# Nanobody mutants against a Streptomyces YCII-related protein

The target is a YCII-related domain-containing protein from Streptomyces.

Target sequence: MFLVHVPIRPRRPEAEIPDSAAELIALSCAGRDDFEHVSVHPHALPHPVIGFYVRAESLSEARAAALSLWRRASSNLVQLQGWEPLRAESPLFRPDLETGAP

Starting nanobody, numbered sequentially along the chain: QVQLQESGGGLVQPGGSLRLSCAASGSFVSELAMGWYRQAPGKQRELVAAISIGDRTSYADSVKGRFTISRDNAKNTVYLQMNSLKPEDTAVYYCTAYSLKRNRNYWGQGTQVTVSS

Backbone model:
């Protein structure tokens, strides 16, 4: 299992991350065999971060899966359509986001 | 362990209505995000409707205005009211839940809905 961070940026300055983002993303992605669960860091700077927990055989496959899961969630959830993904990256770039993980 | 039991599927004519029920045990529906998926023959499962713990709803474009998801905390049950049914709505419908406490998705066994003349 891999954790992949997907930083997201607003398409418009007024875009907001819904309070229910984690659970709605999890429901939207539940139909995919490679999805385990999701974390949302709405106050991460400079951009909010979505953490996708995915089953994959390699980091390269996990990064591609995370971006695919974001596309699935944002296509299903109008509340996420105001946001675009920047990249899929290792959580090691942001260890601060994982120290308070539930 | 959260368990989900669907009911209410069946055969209905185009333009008709059905109400699907999903009874939960092992957790309160007030603590779960709940949703309905469907899978037509030869197609992938698709999310049809979802309701968050805070009662925000979301629908697939193909069902907006026709389907309504709702929660009854007293009966520990989630419903999908399906109106103006079309043959394209024919599928197995699955109840699903996400538990924030357990970081897990749960699935029901599915109920068949068939819309045919």
């Amino acid at each position: 299992m891999f954790l992949v961070h997907v930083p997201i940026r607003p398409r418009r300055p007024e875009a907001e991350i819904p309070d229910s983002a984690a659970e709605l993303i999890a429901l939207s992605c539940a139909g995919r065999d490679d999805f385990e669960h999701v974390s949302v860091h709405p106050h991460a700077l400079p951009h909010p971060v979505i953490g996708f927990y995915v089953r994959a055989e390699s980091l390269s496959e996990a990064r591609a899966a995370a971006l695919s899961l974001w596309r699935r969630a944002s296509s299903n959830l109008v509340q996420l359509q105001g946001w675009e993904p920047l990249r899929a990256e290792s959580p090691l770039f942001r260890p601060d986001l994982e120290t308070g993980a539930p | 362990q959260v368990q989900l039991q669907e009911s209410g599927g069946g055969l209905v004519q185009p333009g008709g209505s059905l109400r699907l029920s999903c009874a939960a045990s092992g957790s309160f529906v007030s603590e779960l995000a709940m949703g309905w998926y469907r899978q037509a023959p030869g197609k992938q499962r698709e999310l049809v409707a979802a309701i968050s713990i805070g009662d925000r709803t979301s629908y697939a474009d193909s069902v907006k205005g026709r389907f309504t998801i709702s929660r009854d905390n007293a009966k520990n049950t989630v419903y999908l009211q399906m109106n103006s049914l079309k043959p394209e709505d024919t599928a197995v419908y699955y109840c699903t839940a996400y538990s924030l406490k357990r970081n897990r998705n749960y699935w029901g066994q599915g109920t068949q809905v068939t819309v045919s003349s």

All structures and binding outcomes here are computed predictions, and none has been tested by experiment.

## A33V

A33V, in CDR1, has a large negative predicted effect. The starting alanine rests against E23 and L27 on a target helix, whereas the valine mutant cannot be placed on the target with confidence. Valine branches close to the backbone, so a likely explanation is that it crowds a spot suited to a single methyl group. The starting design remains the current lead.

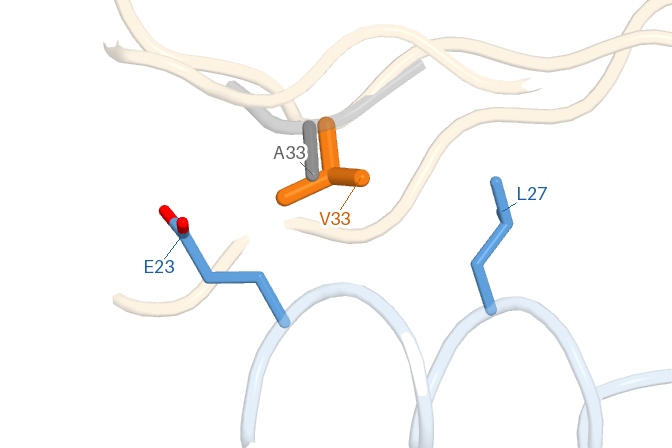
A33V beside target E23 and L27, with the old side chain in gray, the new one in orange and target residues in blue. Dashes in these pictures mark polar contacts in a single prediction; the description keeps to bonds found in a majority of the models.

## L100F

Predicted binding is much weaker with L100F in CDR3. The leucine only grazes target E23, yet replacing it leaves no reliable model of the complex. So light a contact does not explain the size of the loss, although a rigid aromatic ring may fit poorly here or alter the loop. Leucine stays.

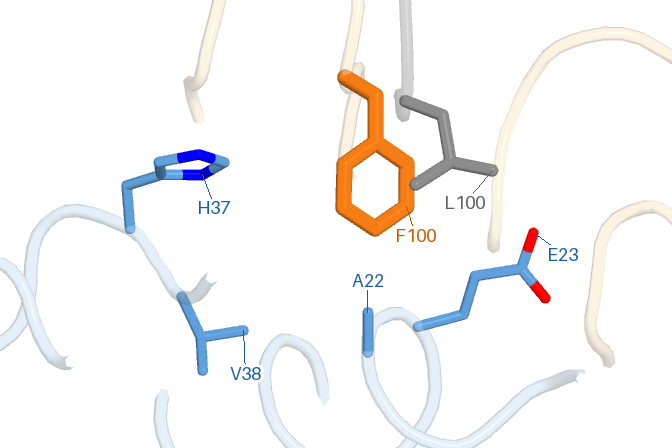
L100F with target A22, E23, H37 and V38.

## Y98S

The CDR3 mutation Y98S makes a poorer predicted binder. The tyrosine lies across target E23, A26 and L27, and without it the binding arrangement becomes uncertain. Serine keeps a hydroxyl but has neither the reach nor the broad ring, which suggests that covering this partly nonpolar helix face matters. The current lead keeps Y98.

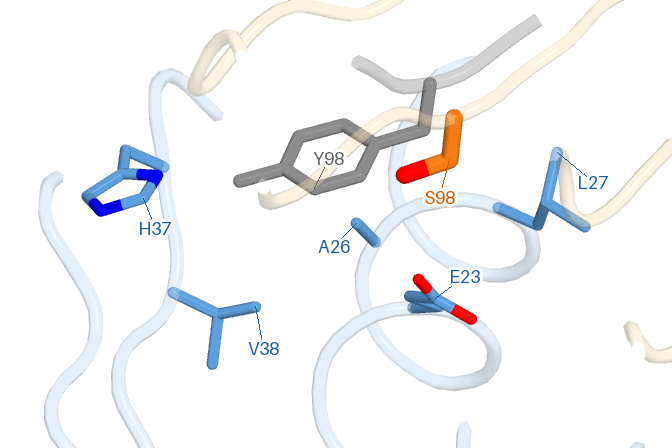
Y98S with target E23, A26, L27, H37 and V38.

## M34L

M34L in CDR1 leaves predicted binding about the same. Methionine and leucine both make only marginal contact with target L27, so this exchange of similarly sized hydrophobic residues changes little that the target meets. It is not carried forward.

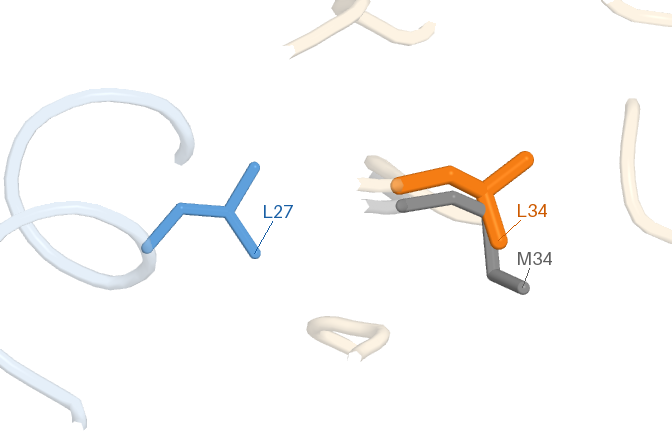
M34L near target L27.

## R56Y/S58N

Together, the CDR2 mutations R56Y/S58N have no clear predicted effect. Binder R56 just brushes target S20, while its tyrosine replacement sits against target Q79. Binder N58 preserves the serine's hydrogen bond to the backbone of target N76 and also reaches L77. Elsewhere, binder R45 gains a salt bridge with target D33.

The added contacts bring no net benefit, and this mutant cannot show whether both mutations are neutral or one offsets the other. The current lead is unchanged.

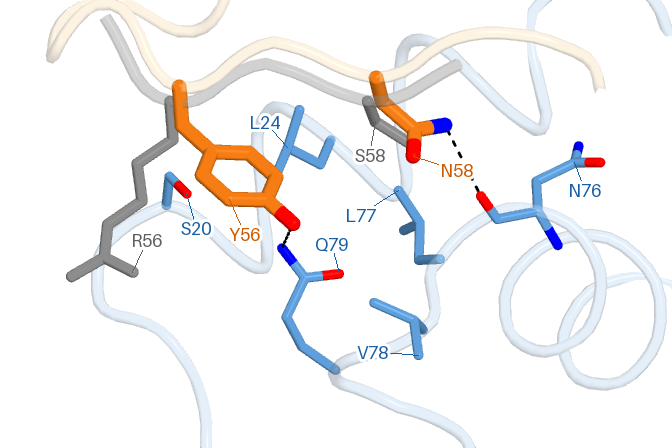
R56Y/S58N with target S20, L24, N76, L77, V78 and Q79.

## N103K

N103K in CDR3 gives stronger predicted binding. Both asparagine and lysine lie against H37 on a target strand, so the contacts alone do not account for the gain. The longer hydrocarbon stretch of lysine may cover the histidine ring more fully. This mutant becomes the current lead.

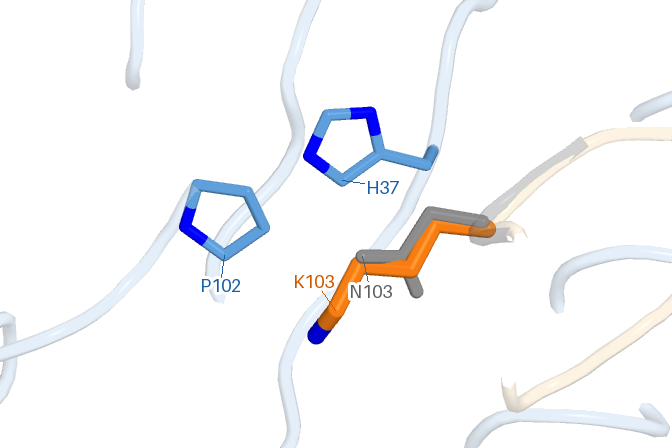
N103K with target H37 and P102.

## Y98G/L100T

The CDR3 double mutant Y98G/L100T is a far poorer predicted binder. In the current lead, Y98 covers target E23, A26 and L27, and L100 sits at the edge of E23. With both replaced, no dependable complex emerges.

Glycine removes the ring and loosens the backbone, while threonine is shorter and more polar than leucine. The result agrees with the cost of Y98S, but the loss cannot be divided between the two mutations. Neither is kept.

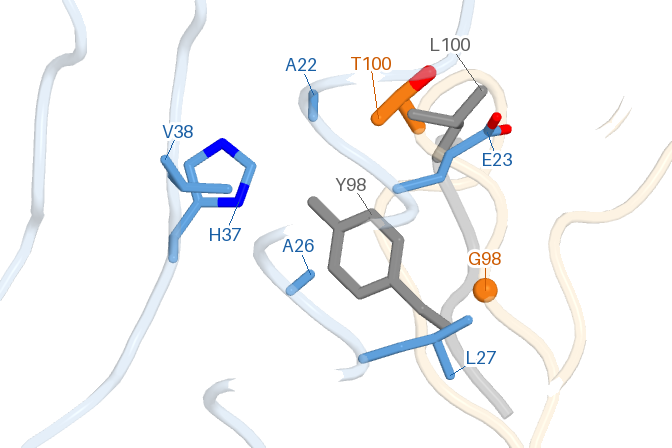
Y98G/L100T with target A22, E23, A26, L27, H37 and V38.

## A33N

With A33N in CDR1, the predicted effect is strongly negative. The alanine's fit against target E23 and L27 gives way to an uncertain placement of the whole nanobody. Asparagine adds bulk and puts a polar amide beside a leucine. Since nonpolar valine also fares badly, limited space is the simpler inference, and alanine is retained.

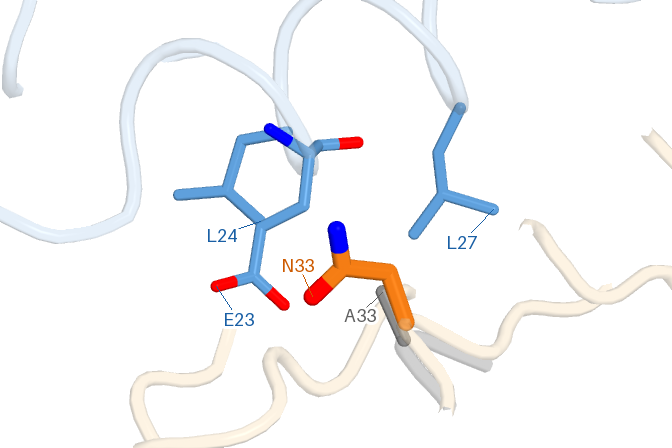
A33N laid onto the earlier design's pose, with target E23, L24 and L27.

## I53W

Predicted binding weakens with I53W in CDR2. The isoleucine leans against target E23 and hydrogen-bonds to it through the binder's backbone. Tryptophan still touches E23 and forms a hydrogen bond with it, but the backbone bond is gone. The bulky indole may push the loop out of the position that bond requires. The mutation is dropped.

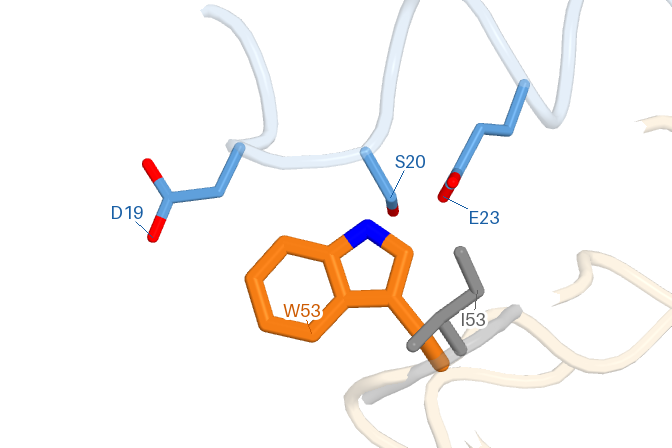
I53W with target D19, S20 and E23.

## A33P

A33P in CDR1 yields a poorer predicted binder. Proline keeps the alanine's contacts with target E23 and L27, but the surrounding interface shifts. Binder Y98 loses its contact with target E23 and L27, and binder S52 parts from target L24. In exchange, binder Y37 hydrogen-bonds to the backbone of target A30, binder A50 meets target L27, and Y98 hydrogen-bonds to target H37.

The compact proline ring seems easier to accommodate than valine or asparagine, though apparently at the price of disturbing its neighbours. Alanine stays in the current lead.

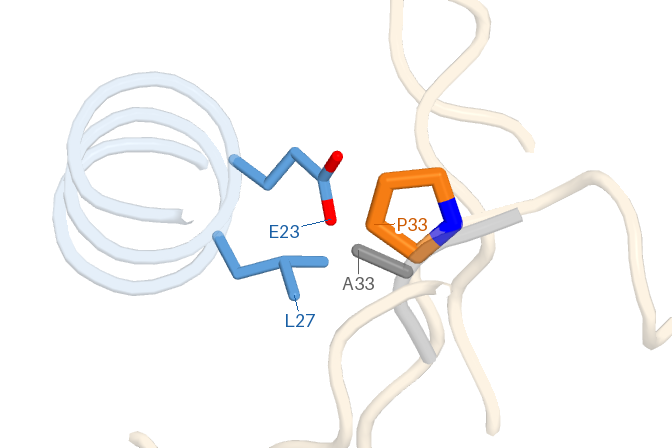
A33P beside target E23 and L27.

## I53S

The predicted effect of I53S in CDR2 is positive. Serine preserves the hydrogen bond from the binder's backbone to target E23 and replaces the isoleucine's nonpolar contact with a side-chain hydrogen bond to the same glutamate. A small hydroxyl donor plausibly suits the carboxylate better than a hydrocarbon does, without the bulk of tryptophan. I53S joins N103K in the current lead.

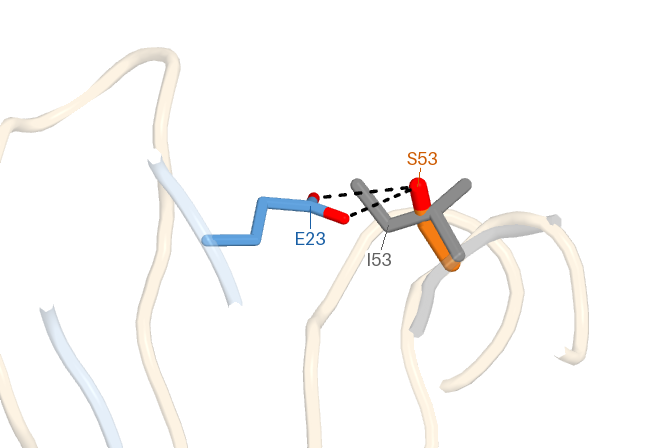
I53S beside target E23.

## Y59L

Y59L in CDR2 makes no appreciable difference to predicted binding. Neither tyrosine nor leucine holds a lasting contact with the target, consistent with a position outside the interface. The current lead keeps its tyrosine.

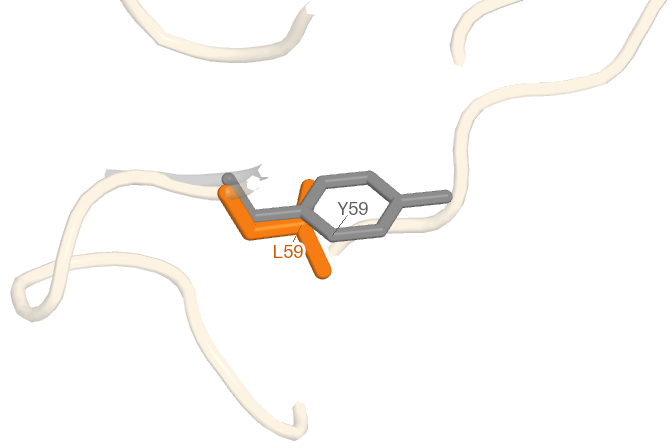
Y59L, with no target residue close enough to be drawn.

## M34V

The CDR1 mutant M34V is about as good a predicted binder as the current lead. Valine, like methionine and leucine, only skims target L27. Position 34 appears tolerant of these hydrophobic side chains, with little to gain from any of them, and methionine remains.

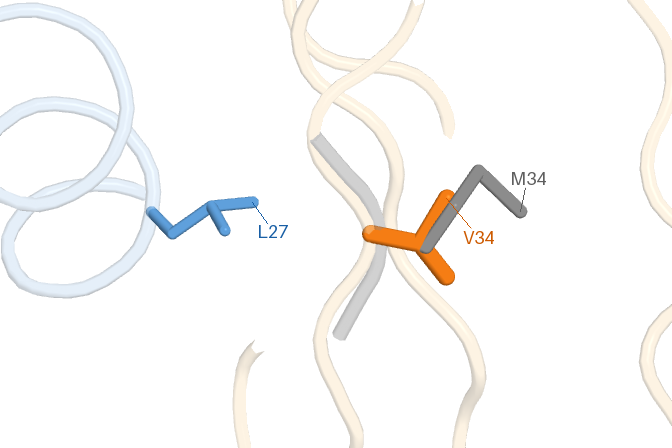
M34V near target L27.

## S58N/N105F

Predicted binding is stronger for S58N/N105F, which changes CDR2 and CDR3. Binder N58 keeps the hydrogen bond to the backbone of target N76, adds one to the backbone of V78 and touches L77. At binder position 105, asparagine meets only target A30, whereas phenylalanine spreads over A26, A30 and F35, a nonpolar patch well suited to an aromatic ring.

Nearby, binder L100 settles against target E23 as binder Y98 moves off it. Binder Y37 loses both its contact with target G31 and its hydrogen bond to that residue's backbone.

The earlier neutral result for R56Y/S58N hints that F105 contributes, but neither mutation is tested alone, so the credit belongs to the pair. Both enter the current lead.

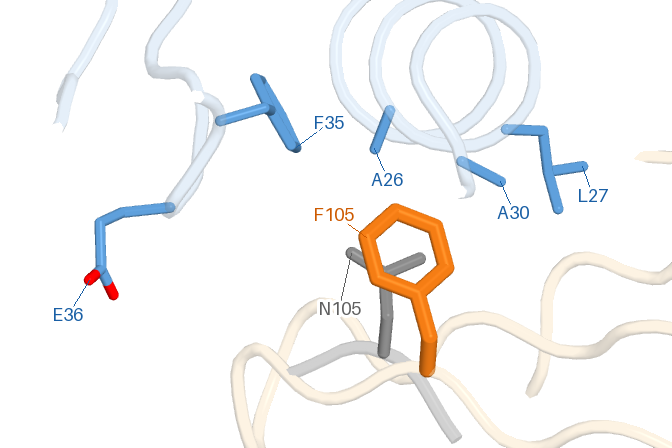
The N105F mutation with target A26, L27, A30, F35 and E36.

## S53D

S53D in CDR2 has a large negative effect on predicted binding. Serine hydrogen-bonds to target E23 through both backbone and side chain, while the aspartate mutant has no trustworthy bound arrangement. Aspartate replaces a donor with a negative charge next to a glutamate, making repulsion the likely cause. Serine is kept.

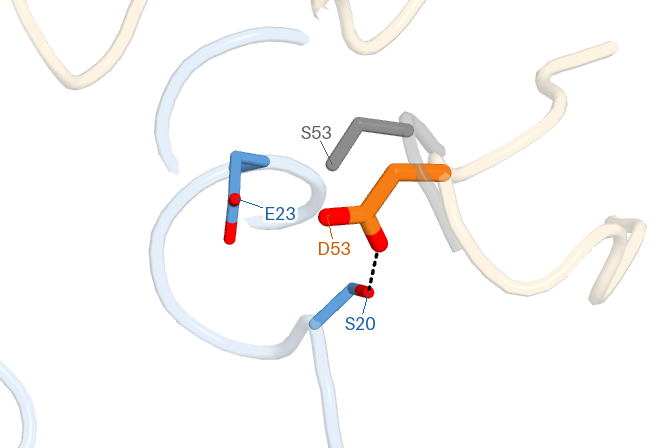
S53D with target S20 and E23.

## K103W

K103W in CDR3 produces a better predicted binder. In the current lead, the lysine touches target H37 and hydrogen-bonds to the backbone of target P102. Tryptophan gives up that bond but lies against target M1, H37 and Y53. Binder Y98 also gains contact with target F35 and a hydrogen bond to the backbone of E36, and binder S52 comes against target E23.

The progression from asparagine to lysine to tryptophan suggests that this site rewards nonpolar surface and does not need a positive charge. K103W is carried forward.

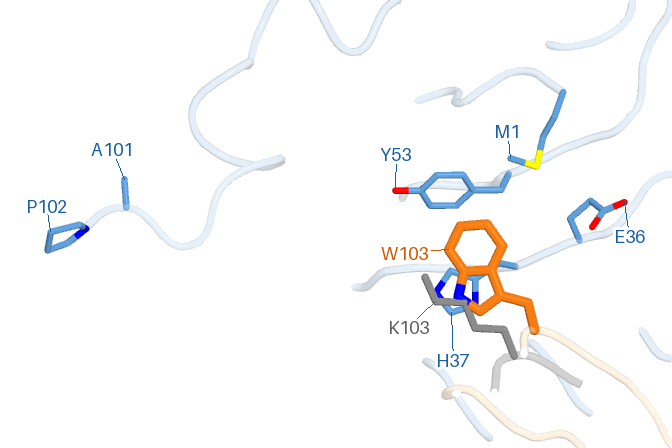
K103W with target M1, E36, H37, Y53, A101 and P102.

## The final design

The best design overall carries I53S/S58N/N103W/N105F relative to the start. Its predicted binding is far stronger, and its interface is modelled with confidence.

Final sequence: QVQLQESGGGLVQPGGSLRLSCAASGSFVSELAMGWYRQAPGKQRELVAAISSGDRTNYADSVKGRFTISRDNAKNTVYLQMNSLKPEDTAVYYCTAYSLKRWRFYWGQGTQVTVSS

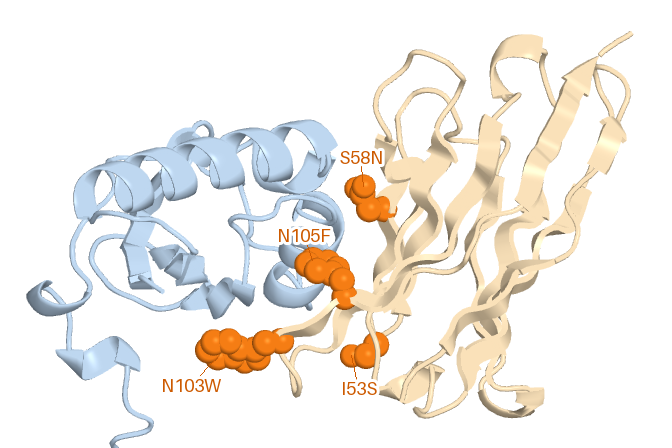
The final complex, with the target in pale blue, the binder in pale orange and side chains that differ from the start as orange spheres.

## What the predictions favor

The modelled interface centres on the target helix running through E23, A26 and L27. The predictions favor alanine at binder position 33, tight against this helix, and a small hydrogen-bond donor such as serine at binder position 53, facing E23. They also favor keeping binder Y98, which links the helix to target F35, E36 and H37, and binder L100, beside target A22 and E23.

Aromatic side chains suit the neighbouring surfaces, with binder W103 against target M1, H37 and Y53, and binder F105 over target A26, A30 and F35. The evidence for F105 is shared with binder N58, whose amide suits the target backbone at N76.

Other contacts support this arrangement. Binder R56 forms a salt bridge with target D19, and binder S52 hydrogen-bonds to target S20. In the framework, Y37 hydrogen-bonds to the backbone of target L27 and S28, L47 meets S28, and W107 meets A30. No mutant isolates their contributions.

The substitutions tried at binder positions 34 and 59 offer no predicted gain. The predictions argue against enlarging A33, shrinking Y98, putting phenylalanine at position 100, or placing a bulky or acidic side chain at binder position 53 opposite target E23.